Scientist: A binder at this site faces charged side chains on helices, close to loops containing proline and glycine, so it must accommodate both polar and nonpolar surface. The target is a carboxymuconolactone decarboxylase family protein from Chloroflexota.

Target sequence: MDTREARLERGRARRRELWGPEPPLDPSDPAYELQELMTEVLFGEVWSRPGLDVRSREIATLAALTVLGREPQLRSHIQAALNIGLTRQEITEILMQMAFYGGLPAALNALRVAREVFTERGIQAERLS

Starting nanobody, numbered sequentially along the chain: EVQLVESGGGTVQPGGSLRLSCEVSGTGFRIHSMGWDRQAPGKQRELVATINIFGIIFYADSVKGRFAISRDKDKNTVYLEMNNLKPEDTAVYYCDVGTRRGGKTYLDYSWGQGTQVTVSS

Modelled complex:
Amino acid sequence: MDTREARLERGRARRRELWGPEPPLDPSDPAYELQELMTEVLFGEVWSRPGLDVRSREIATLAALTVLGREPQLRSHIQAALNIGLTRQEITEILMQMAFYGGLPAALNALRVAREVFTERGIQAERLS
Amino acid sequence: EVQLVESGGGTVQPGGSLRLSCEVSGTGFRIHSMGWDRQAPGKQRELVATINIFGIIFYADSVKGRFAISRDKDKNTVYLEMNNLKPEDTAVYYCDVGTRRGGKTYLDYSWGQGTQVTVSS
């Protein structure tokens, strides 16, 4: 039977794959219990189900965050997307496509967030070879 | 079935340099990431640096600019070049590896036995 501790361990491993090293959760943070629940259930269960790979889950997440205008989470997930191998071009295509499902302002805002992340990482538009 | 062999630890003076290496061997898995953790006496283990198969590198804030991680894809070997070492870098350094076995969508992590790094005057 799957235990809470096993789910937490999987969730921590998934988070490490997505964002690398992270500071320990701060128990005094107002969001502490939600962050622990996210680690256990969102990352330890939902993101660990075998029916969809991590790349496809990240694509779906980017689309949702773009349409809903959740820019802090979008920034975090653009970083995760790069970390698991999505390219600048792929991320740009995902966000641009959302103009027709969430509106042009949502997509333009999301593309601005992406540009900021690409700049922080020194990622330039690739020349085709 | 994952086997990790660390080497390169030792004692150096402050400001000195060391290079750690870790060779990963075994069958039945695909390597996704390799890295280094450390644990100083009386402290919790902390992740120092990691590199994944896409070449994405992470460093702890305390080592940025001083440590450099690299890997040799052909030999399944990861290196940690440690420069400008400080007494607070004294710790046991553990090689870590993230692997994926068939049918799983998440990584399993394994650690080596560790190699001691001591920085003292």

Colleague: None of these binders has been made or tested; structures and binding effects alike are predictions. Each variant is compared with the parent, the best design so far.

Scientist: Will Tyr106Lys with Leu107Tyr let the binder engage the target more strongly?

Colleague: No, less strongly, by prediction. In the parent's CDR3, Tyr106 rests against target Arg10 and Ser48, and Leu107 against target Glu17. The variant has no reliable pose. Lysine near arginine may be repelled, but either edit could be responsible.

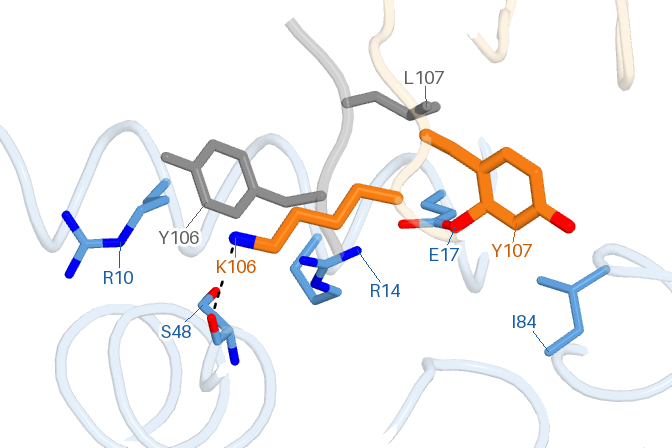
Tyr106Lys and Leu107Tyr near target Arg10, Arg14, Glu17 and Ser48, with old side chains gray, new ones orange and target residues blue. In every panel, a dashed line is a polar contact in that particular model; the text goes by what most predictions agree on, which may be fewer bonds.

Scientist: In what direction, if any, would Asn52Tyr with Thr105Gln move binding?

Colleague: Downward, as modelled. Asn52 in CDR2 hydrogen-bonds to the backbone of target Asn83. Thr105 in CDR3 hydrogen-bonds with target Arg14 and Ser48 and touches Pro50. Longer side chains may not fit these close polar contacts, though the variant's placement is too uncertain to tell.

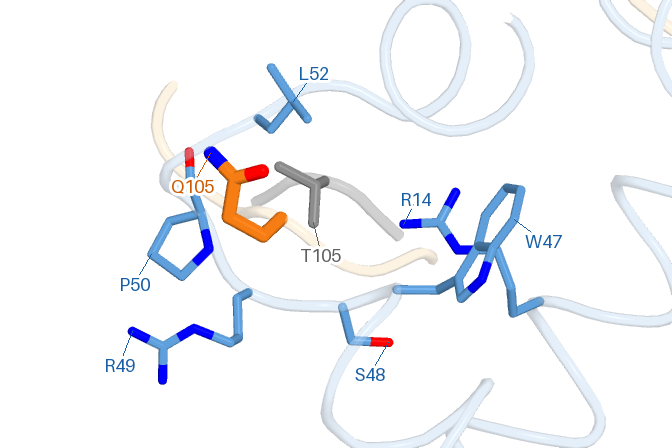
Thr105Gln, laid onto the parent's pose, near target Arg14, Ser48 and Pro50.

Scientist: Does Leu107Gly with Tyr109Arg leave binding intact?

Colleague: No, it is predicted to impair binding, and no clear pose emerges. Glycine removes the side chain that meets target Glu17 and can loosen CDR3. Tyr109 lies against target Ala13 and Arg16, so arginine there could bring like charges together.

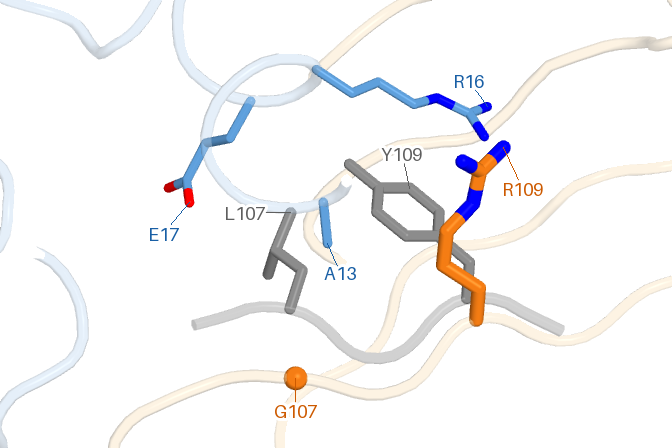
Leu107Gly and Tyr109Arg, laid onto the parent's pose, near target Ala13, Arg16 and Glu17.

Scientist: How does His32Tyr with Thr105Ile change affinity?

Colleague: It probably lowers it, according to the prediction. His32 in CDR1 only grazes target Glu17. Isoleucine keeps threonine's branching but lacks the hydroxyl that may bond to target Ser48. Without a dependable pose, the cause stays open.

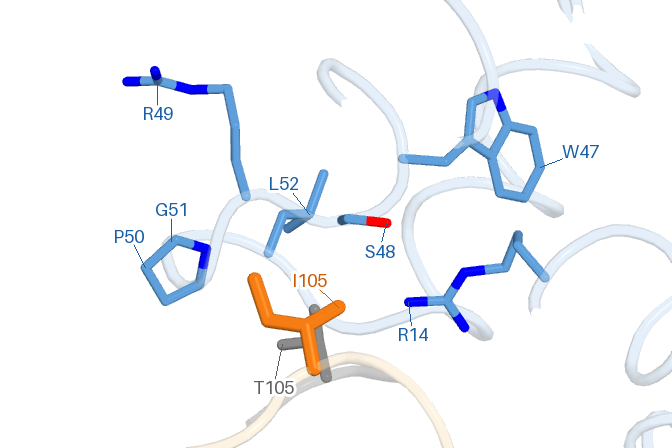
Thr105Ile, laid onto the parent's pose, near target Arg14, Ser48 and Pro50.

Scientist: True or false: the variant with Phe58Asp and Thr105Pro would outperform the parent.

Colleague: True, it is expected to outperform it, and it becomes the parent. In CDR2, Phe58 covers target Trp19, Gly20, Pro21 and Asn83. Asp58 keeps Pro21, hydrogen-bonds to Asn83 and forms a salt bridge with target Arg121. Pro105 gives up threonine's hydrogen bonds but stays against target Pro50, perhaps stiffening CDR3.

Elsewhere, binder Asp37 gains a salt bridge to target Arg16, binder Leu47 reaches Gly20, and binder Tyr109 bonds to the backbone of Glu17. Neither edit can take the credit alone.

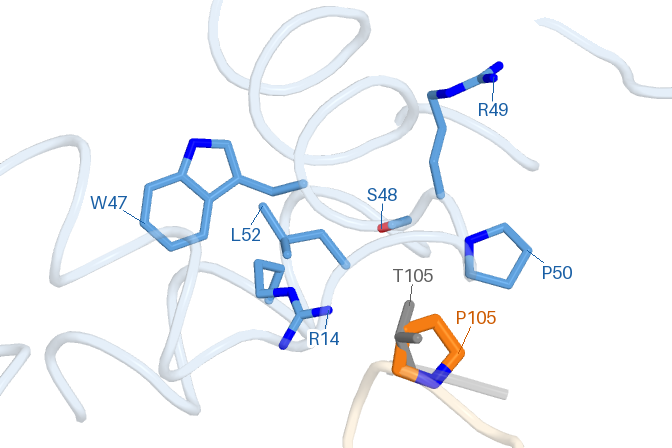
Thr105Pro near target Arg14, Ser48 and Pro50.

Scientist: Will Phe54Trp, Asp96Phe and Tyr109Asn together make it bind more strongly?

Colleague: No, far less strongly, in a prediction that yields no trustworthy pose. Phe54 in CDR2 lies on target Ile84 and Gly85, where tryptophan may be too bulky. Phenylalanine cannot keep the salt bridge from Asp96 in CDR3 to target Arg16, and asparagine removes the Tyr109 ring beside that arginine.

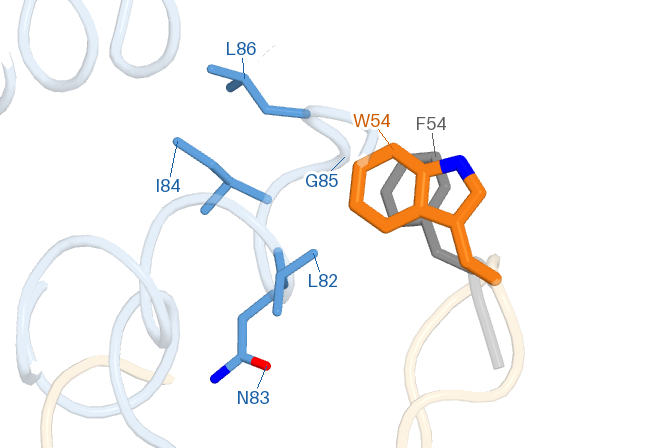
Phe54Trp, laid onto the parent's pose, near target Asn83, Ile84 and Gly85.

Scientist: Which way, if at all, would Thr50Ile with Phe54Thr move binding?

Colleague: Sharply downward, by prediction. Thr50 in CDR2 just brushes target Gly20 and Pro21, while Phe54 sits on Ile84 and Gly85. A small polar threonine would probably cover that patch poorly, but the pose is unresolved and Ile50 may contribute.

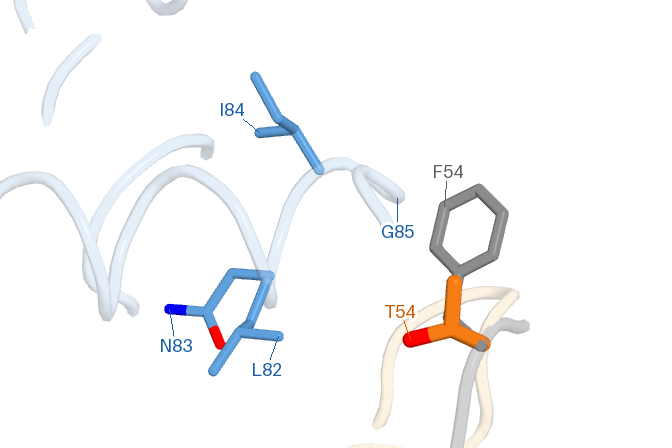
Phe54Thr near target Asn83, Ile84 and Gly85.

Scientist: Does binding survive Tyr106Arg?

Colleague: No, modelled binding is severely impaired, with no credible pose, and this time a lone edit is responsible. In this parent, Tyr106 leans on target Arg14 and Ser48. An aromatic ring can lie comfortably against arginine, whereas another positive charge is plausibly repelled. That would fit the earlier lysine variant too.

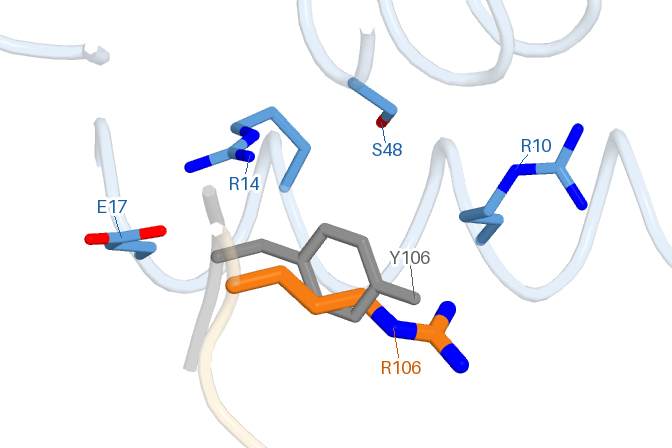
Tyr106Arg near target Arg10, Arg14, Glu17 and Ser48.

Scientist: What do Pro105Thr and Leu107Pro do to affinity?

Colleague: They probably lower it greatly; the prediction finds no firm pose. Pro105 meets target Pro50, and Leu107 meets target Glu17. Threonine restores the starting residue at 105, while proline at 107 restricts the backbone and removes its amide hydrogen. Either could reshape CDR3.

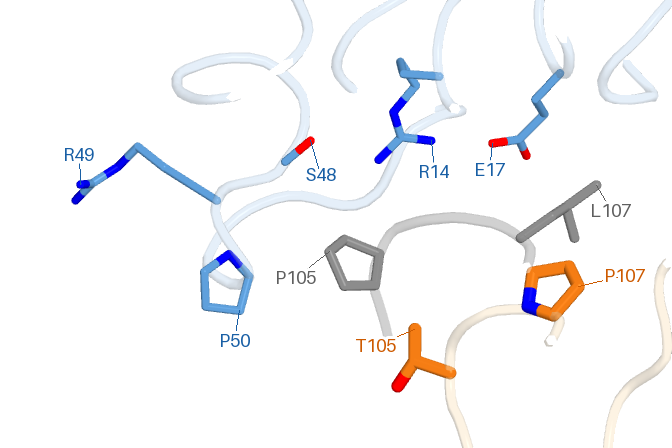
Pro105Thr and Leu107Pro, laid onto the parent's pose, near target Arg14, Glu17 and Pro50.

Scientist: True or false: His32Tyr, Tyr106Phe and Leu107Thr together would beat the parent.

Colleague: True, by prediction, and all three carry forward. Leu107 only rests against target Glu17. Thr107 keeps that contact, adds a hydrogen bond to Glu17, and bonds through its backbone to target Arg14 and Glu17. Phe106 retains tyrosine's contacts with Arg14 and Ser48, suggesting the hydroxyl is dispensable. Position 32 has no persistent contact before or after.

Meanwhile, binder Asp58 loses its bonds to target Asn83 and Arg121. Thr107 is a plausible source of the gain, but no variant isolates it.

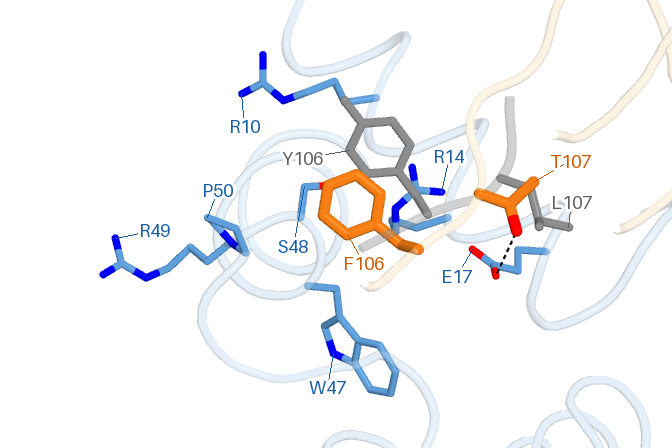
Tyr106Phe and Leu107Thr near target Arg14, Glu17 and Ser48.

Scientist: Will Asp96Trp let the binder hold the target more strongly?

Colleague: No, much less strongly, as computed, and its placement becomes uncertain. Asp96 sits against target Arg16 and forms a salt bridge with it. Tryptophan removes the charge and adds bulk, as phenylalanine does in the earlier variant. I infer that a small acidic side chain suits this spot.

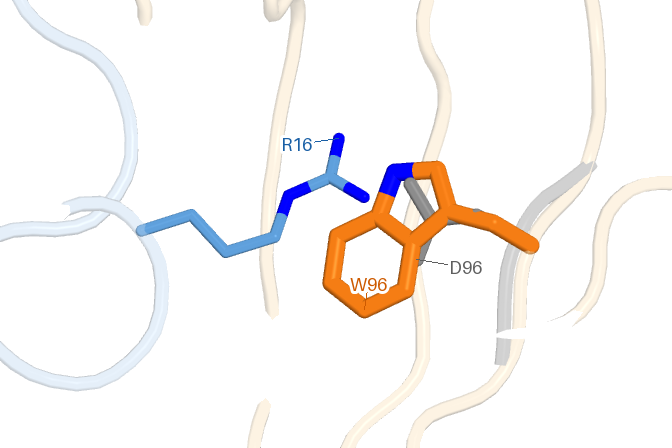
Asp96Trp, laid onto the parent's pose, near target Arg16.

Scientist: In what direction, if any, does Phe54Leu shift binding?

Colleague: Steeply downward in the prediction, with no convincing pose. Leucine is still hydrophobic, so that property alone seems insufficient against target Ile84 and Gly85. A flat ring can lie close to the backbone that glycine leaves exposed. The tryptophan and threonine variants, although they carry other edits, also fit a preference for phenylalanine's size and shape.

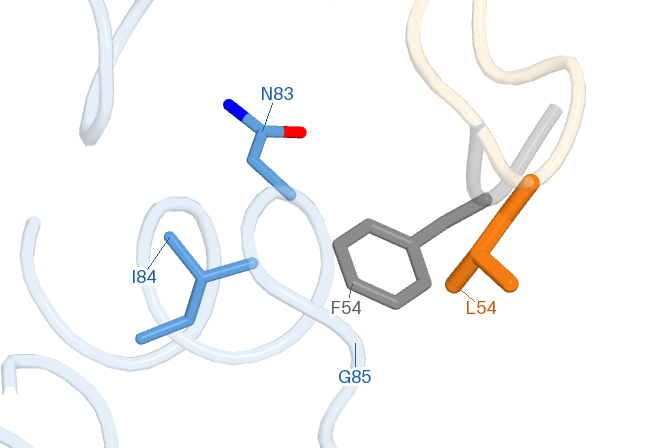
Phe54Leu near target Asn83, Ile84 and Gly85.

Scientist: Do Arg100Thr, Thr107Lys and Tyr109Trp leave binding intact?

Colleague: No, they are expected to impair it badly. All three CDR3 positions contact target Glu17 in the parent: Arg100 by a salt bridge, Thr107 by hydrogen bonds, and Tyr109 by packing and a bond to its backbone. Lysine could pair with glutamate in principle, but no defined pose appears. The individual effects cannot be separated.

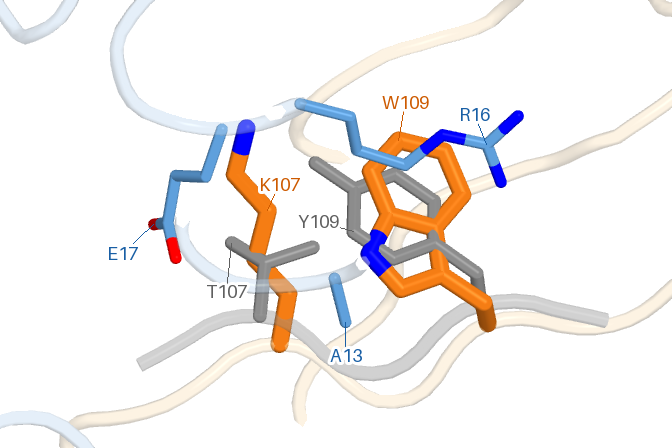
Thr107Lys and Tyr109Trp, laid onto the parent's pose, near target Ala13, Arg16 and Glu17.

Scientist: How do Ile56Val, Asp58Glu and Phe106Leu change affinity?

Colleague: They probably lower it a great deal, judging by the prediction. Valine shortens the CDR2 side chain touching target Asn83, glutamate lengthens the acid beside target Pro21, and leucine replaces the ring against target Arg14 and Ser48. Conservative edits can still spoil a close fit, but with no settled pose I cannot say which matters.

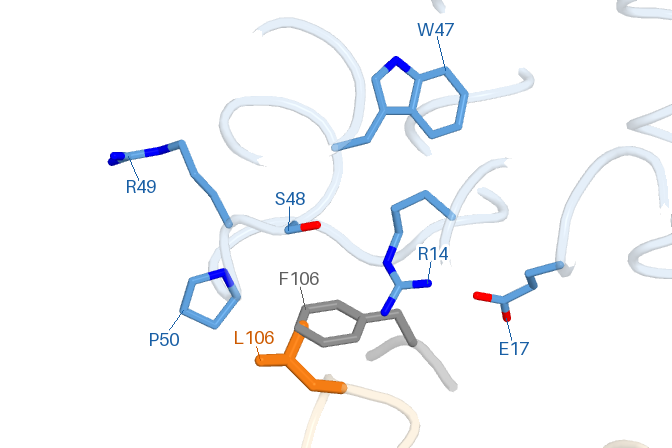
Phe106Leu, laid onto the parent's pose, near target Arg14, Glu17 and Ser48.

Scientist: True or false: the Asp58Leu variant would outperform the parent.

Colleague: True, by a large predicted margin, so it is kept. Both side chains touch target Pro21, so the contacts alone don't explain the gain. In this parent, Asp58 has already lost its polar partners, and leucine may suit proline's nonpolar ring better than an unpaired charge. Aspartate's earlier success comes with those partners present and with Thr105Pro alongside.

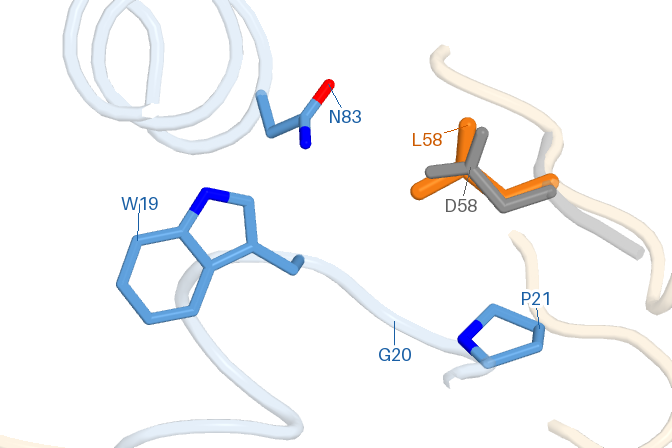
Asp58Leu near target Trp19, Gly20, Pro21 and Asn83.

Scientist: Which design is best overall?

Colleague: That last variant, which has a confidently modelled interface and is predicted to bind far better than the start. It carries His32Tyr, Phe58Leu, Thr105Pro, Tyr106Phe and Leu107Thr.

Final sequence: EVQLVESGGGTVQPGGSLRLSCEVSGTGFRIYSMGWDRQAPGKQRELVATINIFGIILYADSVKGRFAISRDKDKNTVYLEMNNLKPEDTAVYYCDVGTRRGGKPFTDYSWGQGTQVTVSS

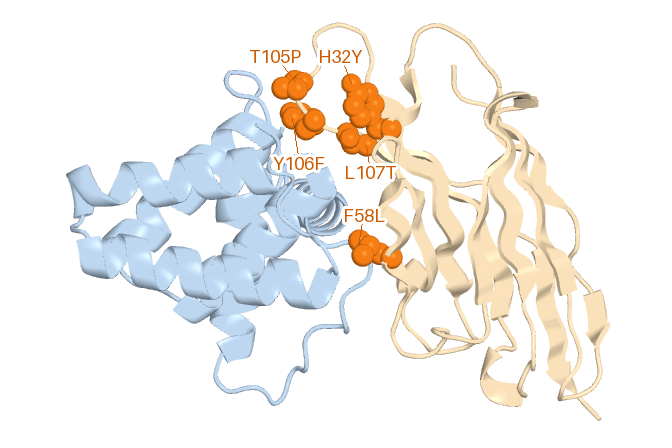
The whole final complex, with the target pale blue, the binder pale orange and side chains that differ from the start as orange spheres.

Scientist: What does this target want from a binder?

Colleague: Along its charged helix, the predictions favor matched partners: binder Asp37 and Asp96 for target Arg16, and binder Arg100 and a small, hydrogen-bonding Thr107 for target Glu17. They favor aromatic rings beside the arginines, with binder Phe106 against Arg14 and Tyr109 against Ala13 and Arg16.

Elsewhere they favor fitted, mostly nonpolar side chains: binder Leu47 and Leu58 on target Pro21, Phe54 on target Ile84 and Gly85, and Pro105 on target Pro50 and Asp53, with a backbone hydrogen bond to Val54. Binder Asn52 adds a bond to the backbone of target Asn83.

Single edits give the clearest predicted warnings: avoid arginine at binder position 106, a bulky ring in place of Asp96, leucine in place of Phe54, and an unpaired acid at 58.